The site on this target, a DUF6673 family protein from Faecalitalea cylindroides, poses a problem of mixed chemistry. Its helices present nonpolar side chains alongside acids, amides and an arginine. A binder has to cover the greasy surface while giving the polar groups partners to replace the water it displaces.

Target sequence: MKTKINGKNISFNMYDMKDAKKYEDALKVLSEEEQAIQSSVAKMEDEEISMFVFLEKQINMIKKFFISTTGVDVIGDCTDLLAAREMYDQLLKAIKSDQKKIAPFSTKRIH

The starting binder is a nanobody: QVQLQESGGGLVQPGGSLRLSCAASGTGASVFNAGWYRQAPGKERELVASIFLLGSIKYAESVEGRFTISRDNVKNTLYLQMNSLKPEDTAMYYCRDYTSGSWGQGTQVTVSS

In silico complex, binder last:
Amino acid sequence: MKTKINGKNISFNMYDMKDAKKYEDALKVLSEEEQAIQSSVAKMEDEEISMFVFLEKQINMIKKFFISTTGVDVIGDCTDLLAAREMYDQLLKAIKSDQKKIAPFSTKRIH
Amino acid sequence: QVQLQESGGGLVQPGGSLRLSCAASGTGASVFNAGWYRQAPGKERELVASIFLLGSIKYAESVEGRFTISRDNVKNTLYLQMNSLKPEDTAMYYCRDYTSGSWGQGTQVTVSS
Repeated sequence: MKTKINGKNISFNMYDMKDAKKYEDALKVLSEEEQAIQSSVAKMEDEEISMFVFLEKQINMIKKFFISTTGVDVIGDCTDLLAAREMYDQLLKAIKSDQKKIAPFSTKRIH
Repeated sequence: QVQLQESGGGLVQPGGSLRLSCAASGTGASVFNAGWYRQAPGKERELVASIFLLGSIKYAESVEGRFTISRDNVKNTLYLQMNSLKPEDTAMYYCRDYTSGSWGQGTQVTVSS
């Protein structure tokens, strides 16, 4: 798959084992990091960390995901969490669209 | 100011179901990082469920498998589907927007025969 997100060209081939592994590993790390953010919510409630630190953690989590999957820092100097989330959604939509082209759930297909 | 309005509470028999809603409004309102808490009489407020920016969800152990948190980002509304309700689920339920730190006023849930 080739697409452009935040003005940056991205390529990813889910049928290349190297790219598929990068994607799977990145999803595992993302899941772990989002769970750690739940702890940050508790720390904000106790005033141990600021809203700035909370937002920064979430933007950095998305940045790391892009670098791990695509090799490109698509987020760059973006400081807007909602904009970063939209870029993340664009990447996932592109990957899922590519999967639908190749791995159908048709009963007419073998295996 | 972010304003949060809970609804959907009420009286229900054990084993019943309720769906709570929390509508967020005002400048900066969102449900991207939000959750449900509850407080029973004489107890501290406790986390029930959270939903985060990228869709990660956390449940309190006591409600996992029975409660489902969800959201509608277009309506800025947070939901809690509560199934298989037990008397110990009786509490005032609050929603919270983690980004603003705002709390709703609460909706009462009472599970009694």

Residues are numbered sequentially along each chain, with no antibody numbering scheme. All structures and outcomes here are computed predictions, and none comes from an experiment.

At the start, the nanobody's CDR2 loop supplies much of the contact through Phe52, Leu53 and Leu54, with CDR1 and CDR3 also touching the target. Each trial mutates the best design so far, called the incumbent, and is compared with it.

## Trial 1: L54G

L54G is predicted to diminish binding. The binder's Leu54 nestles among the target's Leu30, Glu34, Met61, Ile62 and Tyr88, and its backbone hydrogen-bonds to Glu34. Glycine has no side chain to fill this largely nonpolar space, which may be why the variant cannot be placed reliably. Leucine stays.

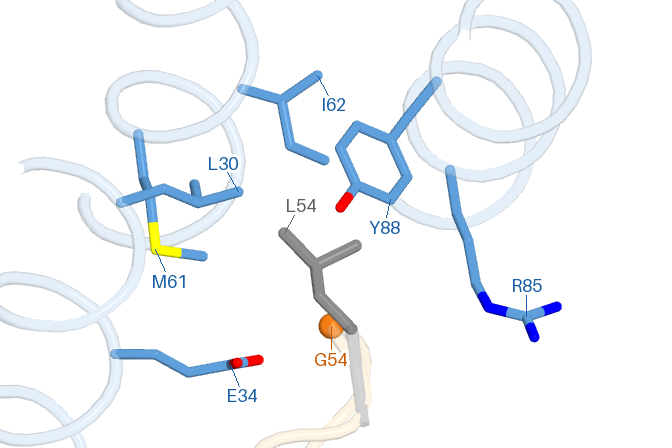
L54G laid onto the earlier design's pose near target Leu30, Met61, Ile62 and Tyr88, with the old side chain gray, the new residue orange and target residues blue. In every panel, a dashed line is a polar contact in that particular model; some don't hold up in repeat predictions, and the text doesn't count them.

## Trial 2: F52Y

With F52Y, the design ranks lower. The binder's Phe52 lies against the target's Glu34, Gln38 and Val41. Tyrosine adds only a hydroxyl, yet its binding geometry is uncertain. Perhaps that polar tip finds no partner where the ring sits. Phenylalanine is retained.

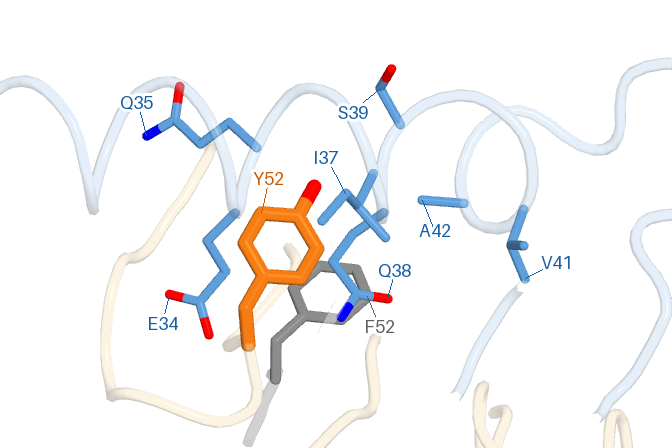
F52Y beside target Glu34, Ile37, Gln38 and Val41.

## Trial 3: L53N

L53N brings a predicted loss and is dropped. The binder's Leu53 rests on the target's Leu81 and Arg85, with a backbone hydrogen bond to the latter. Asparagine is similar in size but polar, presumably a poor match for Leu81 and the arginine's hydrocarbon stem. No dependable model of this complex emerges.

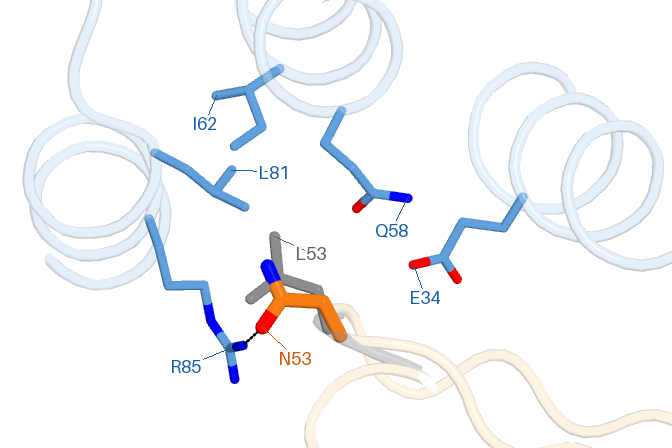
L53N near target Gln58, Leu81 and Arg85.

## Trial 4: S56K

The modelled interaction gets weaker with S56K. The binder's Ser56 sits against the target's Glu34, so a lysine might seem a natural salt-bridge partner. The variant has no well-defined placement, however, and the long chain may simply not fit. Serine remains.

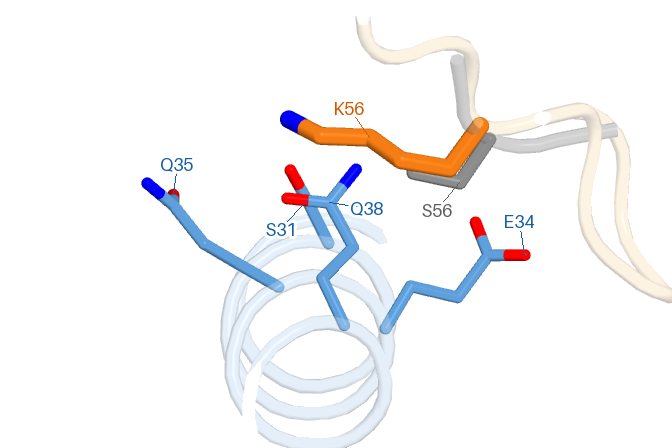
S56K with target Ser31, Glu34, Gln35 and Gln38.

## Trial 5: L54S

L54S is inferior by the score, leaving the starting design as incumbent. Like glycine, serine is too small to replace leucine against the target's Met61, Ile62 and Tyr88, and the docking is again uncertain. In this background, the position appears to need nonpolar bulk.

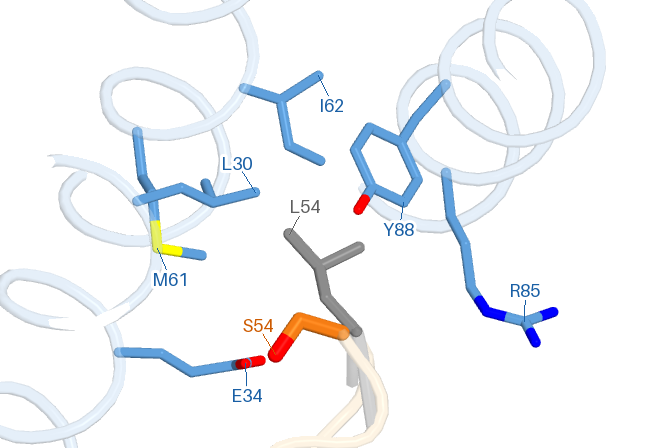
L54S laid onto the earlier design's pose, among target Leu30, Met61, Ile62 and Tyr88.

## Trial 6: G101R

G101R is predicted to boost binding and becomes the incumbent. Gly101, in the binder's CDR3, has no lasting contact, whereas arginine reaches the target's Met44 and hydrogen-bonds to the backbone of Ile49. The nanobody repositions, and its Ser56 gains a hydrogen bond to target Gln38. Extending the interface plausibly contributes to the gain.

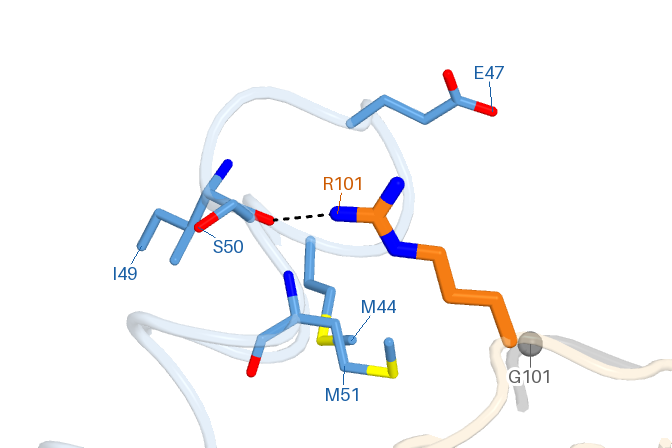
G101R near target Met44, Ile49 and Met51.

## Trial 7: R101L

R101L leaves the ranking essentially unchanged. Leucine keeps the contact with target Met44 but cannot hydrogen-bond to Ile49. The binder's Asn33 also leaves target Phe54, and its Tyr37 leaves Glu45. The tie suggests that a side chain long enough to reach the target matters more here than charge. Arginine is kept.

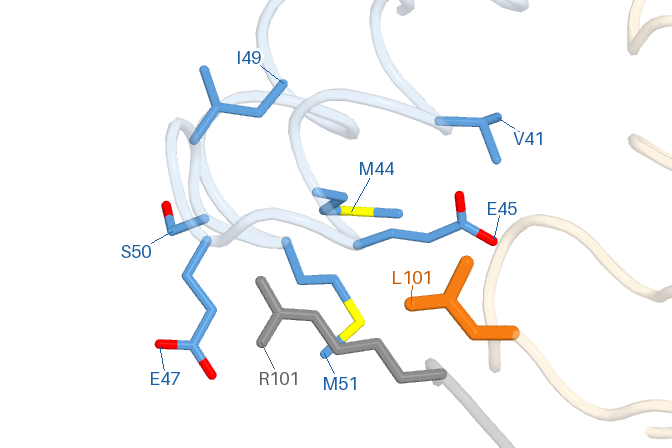
R101L with target Met44, Glu45 and Ile49.

## Trial 8: F52W/L54S

F52W/L54S ranks about level with the incumbent and is not adopted. Tryptophan keeps the phenylalanine's contacts and adds the target's Ile37 and Phe54. The binder's Ser54 gives up Met61, Ile62 and Tyr88, but touches Leu30 and Ser31 and adds a side-chain hydrogen bond to Glu34. As the complex rearranges, binder Leu53 picks up target Tyr88.

The larger ring may offset the missing leucine. Tryptophan is not tested alone, though, and the background has changed since trial 5.

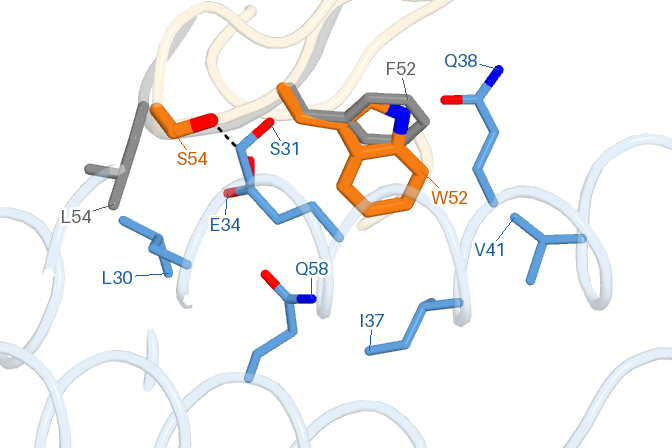
F52W/L54S with the old binder laid onto the new pose, beside target Leu30, Glu34, Ile37 and Val41.

## Trial 9: K58Q

K58Q yields a predicted gain and is carried forward. The binder's Lys58 leans on target Gln38, while the neutral glutamine only grazes Gln35, so local contacts do not explain the result. The benefit may come from an accompanying shift of the nanobody. Its Asn33 trades target Phe54 for a hydrogen bond to Gln38, and its framework Tyr37 moves from Glu45 to Met44 and the backbone of Ala42.

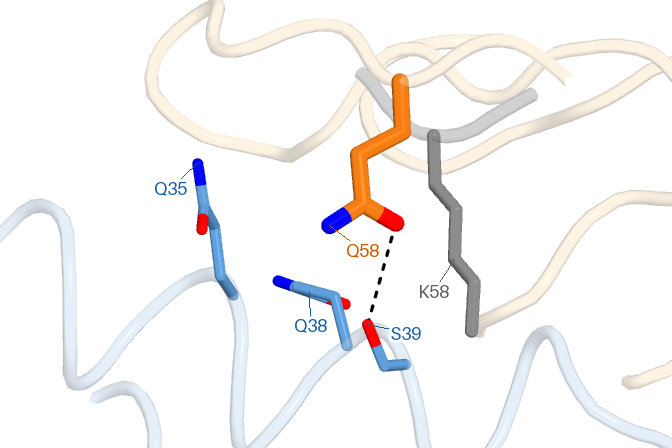
K58Q alongside target Gln35, Gln38 and Ser39.

## Trial 10: G55N

G55N ranks higher and takes over as incumbent. Both glycine and asparagine merely brush the target's Glu34, so the effect is probably indirect, perhaps through the shape of CDR2. The binder's Ser50 gains backbone and side-chain hydrogen bonds with target Gln38, and its Asn33 returns from Gln38 to Phe54. Hydrogen bonds from binder Ser56 to Glu34 and from binder Arg96 to the Val41 backbone are lost.

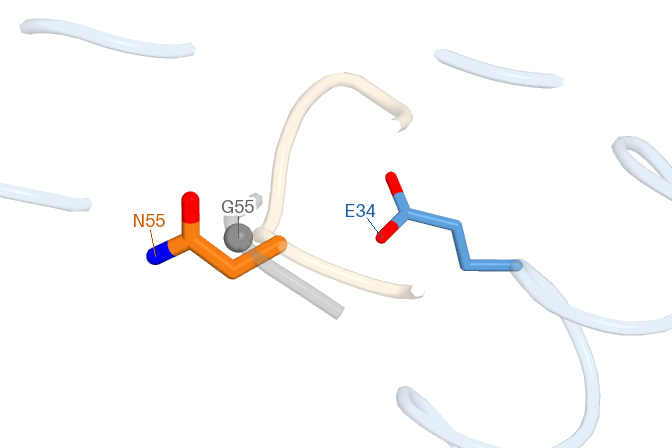
G55N next to target Glu34.

## Trial 11: F32L/I57V

Together, F32L/I57V make the modelled interaction weaker, and both are discarded. The binder's Phe32 covers target Leu82 and Arg85, while leucine reaches only Leu82. Valine at binder position 57 loses isoleucine's faint touch on target Gln38, and the hydrogen bonds from binder Ser50 to Gln38 disappear. That disruption may matter, but neither mutation can be blamed individually.

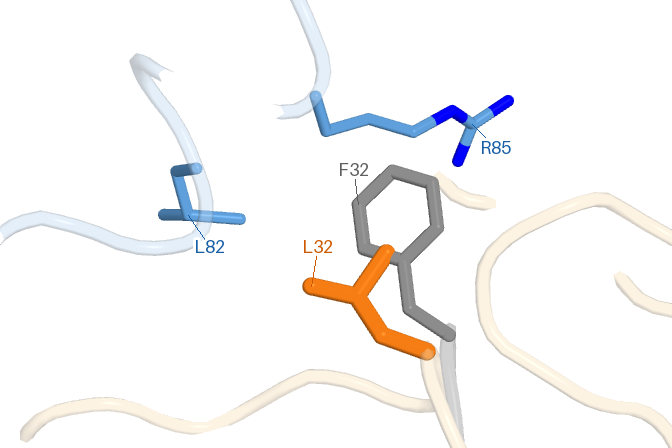
F32L with target Leu82 and Arg85.

## Trial 12: F52Y/L53V

F52Y/L53V is far inferior by the score and is rejected. In the incumbent, binder Phe52 spans the target's Glu34, Ile37, Gln38, Val41 and Phe54, but tyrosine retains only Gln38. The shorter Val53 still meets target Leu81 and Arg85, while losing leucine's contact with Gln58 and its backbone hydrogen bond to Glu34. Binder Ser50 also lets go of Gln38. Trial 2 makes tyrosine a suspect, although valine's share is unknown.

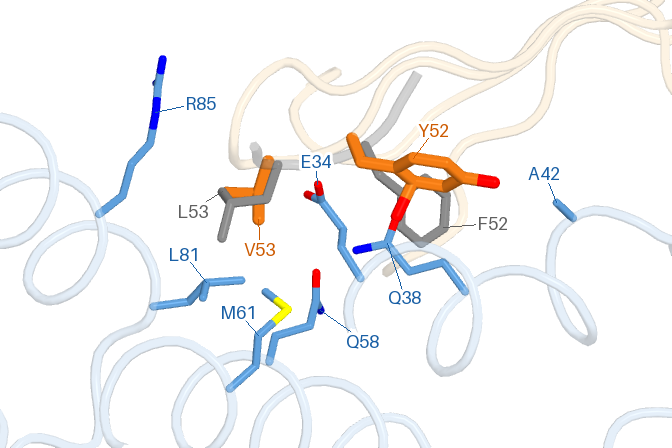
F52Y/L53V among target Glu34, Gln38, Gln58, Leu81 and Arg85.

## Trial 13: S50L

A large predicted loss follows S50L, so serine stays. Leucine at binder position 50 touches target Val41 but forfeits the hydrogen bonds with Gln38. The damage spreads: binder Phe52 leaves target Phe54, while binder Tyr37 and Gln58 lose hydrogen bonds to target Ala42 and Ser39, respectively. A small polar residue apparently lets the surrounding surfaces seat closely.

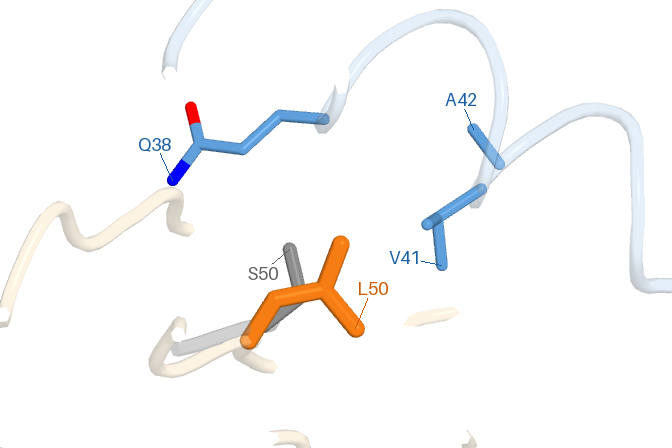
S50L facing target Gln38, Val41 and Ala42.

## Trial 14: F52N

F52N ranks far lower, and the incumbent holds. A small amide replaces the ring that covers the target's Ile37, Val41 and Phe54, and the variant finds no convincing position on the target. Taken with the tyrosine and tryptophan trials, this suggests a need for a broad ring without a hydroxyl at its tip.

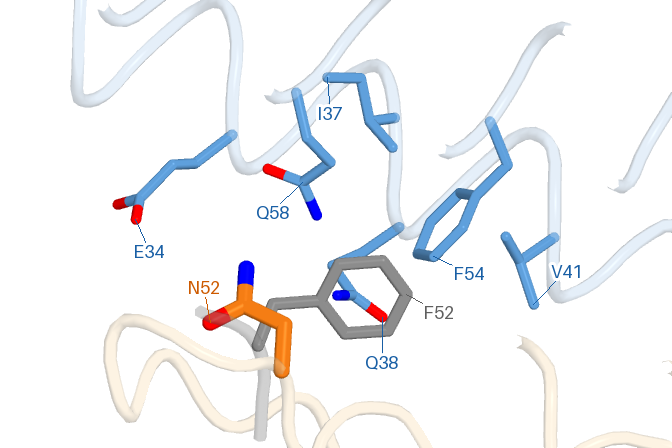
F52N near target Ile37, Gln38, Val41 and Phe54.

## Trial 15: L53M

L53M is predicted to diminish binding and is set aside. Methionine preserves leucine's backbone hydrogen bonds to target Glu34 and Arg85, along with its packing against Gln58, Leu81 and Arg85. The contacts therefore offer no explanation. A more flexible, unbranched chain may fit less snugly.

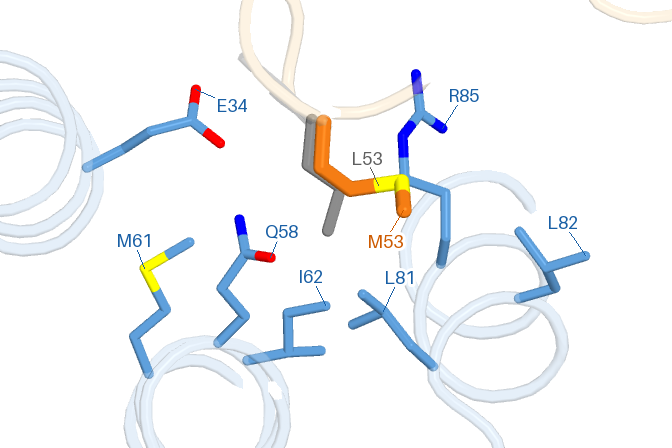
L53M with target Glu34, Gln58, Leu81 and Arg85.

## Trial 16: A34V

The modelled interaction gets stronger with A34V, which joins the incumbent. Neither alanine nor valine at this CDR1 position makes sustained contact with the target, and binder Leu47 even loses its contact with target Ala42. The interface does not account for the gain, though better packing within the nanobody is conceivable.

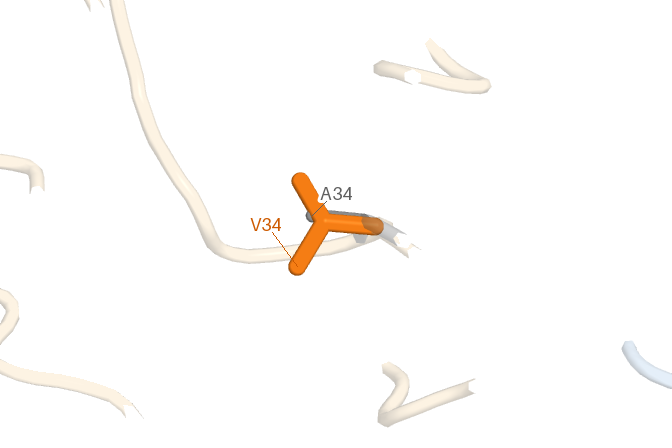
A34V, with no target residue close enough to be drawn.

## Trial 17: L53N

L53N, now in a different background, ranks lower than the incumbent. Asparagine keeps the backbone hydrogen bonds and adds a side-chain bond to target Arg85, but abandons Gln58 and Leu81. Binder Phe32 also loses target Arg85, and binder Leu54 loses Met61. The extra hydrogen bond seems not to repay the loss of leucine's close fit, and leucine remains.

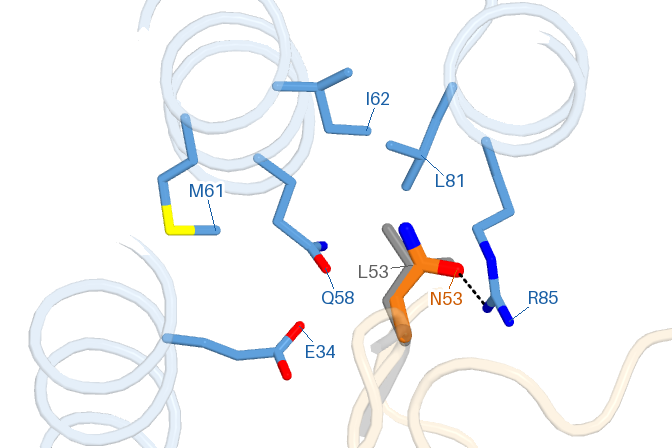
L53N beside target Glu34, Gln58, Leu81 and Arg85.

## Trial 18: F32V/R96K

F32V/R96K is superior by the score, and both mutations are kept. Valine at binder position 32 holds target Leu82 but releases Arg85. In CDR3, where Arg96 has no persistent contact, lysine forms a salt bridge with target Asp46. Binder Arg101 also settles against Asp46 and hydrogen-bonds to its backbone, while binder Trp103 leaves Met44.

Engaging this acid is a plausible source of the gain, but the mutations are not tested separately. The result does show that position 32 can do without a ring in this combination.

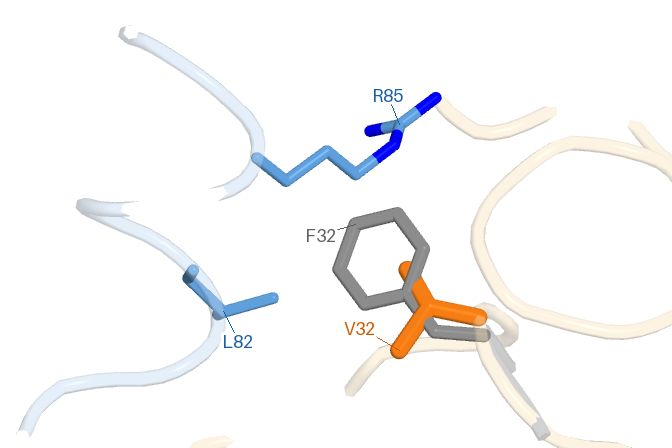
F32V with target Leu82 and Arg85.

## Trial 19: N33T

With N33T, the modelled interaction gets much weaker, and asparagine is retained. Threonine still touches the target's Phe54 but loses asparagine's hydrogen bond to target Gln58, and binder Leu53 loses contact with the same glutamine. The shorter, branched side chain probably cannot place a polar group where the amide does.

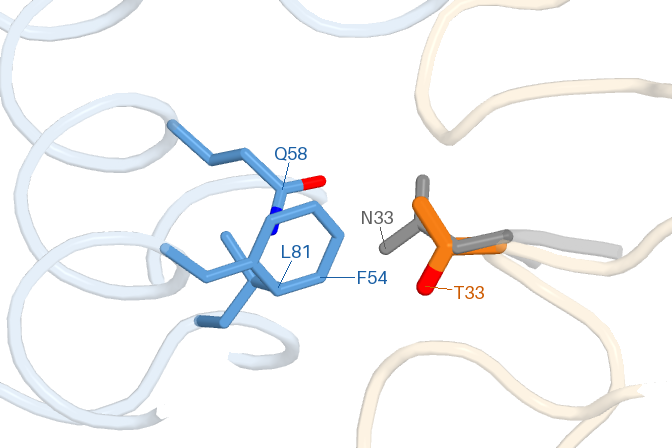
N33T near target Phe54, Gln58 and Leu81.

## What the target asks of a binder

The best design is the one from trial 18, carrying F32V/A34V/G55N/K58Q/R96K/G101R. It ranks far higher than the start, and its interface is predicted with confidence.

Final sequence: QVQLQESGGGLVQPGGSLRLSCAASGTGASVVNVGWYRQAPGKERELVASIFLLNSIQYAESVEGRFTISRDNVKNTLYLQMNSLKPEDTAMYYCKDYTSRSWGQGTQVTVSS

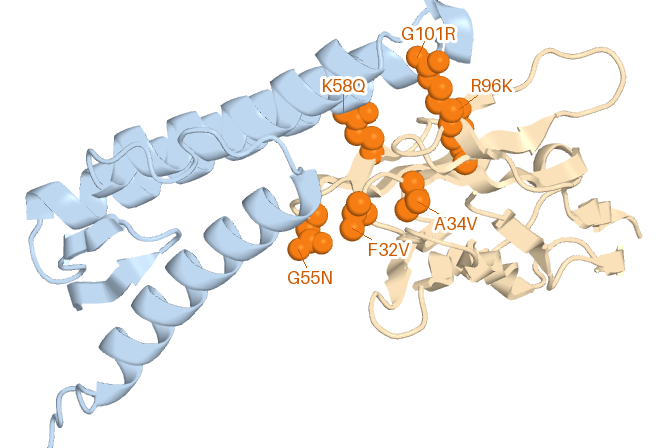
The final complex, with the target pale blue, the binder pale orange and side chains that differ from the start as orange spheres.

The predictions favor a nonpolar core in the binder's CDR2. Phe52 covers the target's Ile37, Val41 and Phe54, Leu53 fits against Leu81 and Arg85, and Leu54 fills the space by Leu30, Met61, Ile62 and Tyr88. The backbone of this loop supplies hydrogen bonds to target Glu34 and Arg85.

Around that core, they favor compact polar side chains: binder Ser50 and Ser56 for target Gln38, and binder Asn33 for target Gln58. The binder's own Gln58 ends up hydrogen-bonded to target Ser39 and the Gln35 backbone. In CDR3, the preferred design pairs Lys96 with target Asp46 and extends a long side chain from position 101 toward the Ile49 loop. Binder Val34 and Asn55 appear to help indirectly.

The predictions argue against tyrosine or asparagine at binder position 52, asparagine or methionine at 53, and shrinking 54 on its own. They also disfavor leucine at 50, lysine at 56 and threonine at 33, all places where the original polar side chain appears to suit the target better.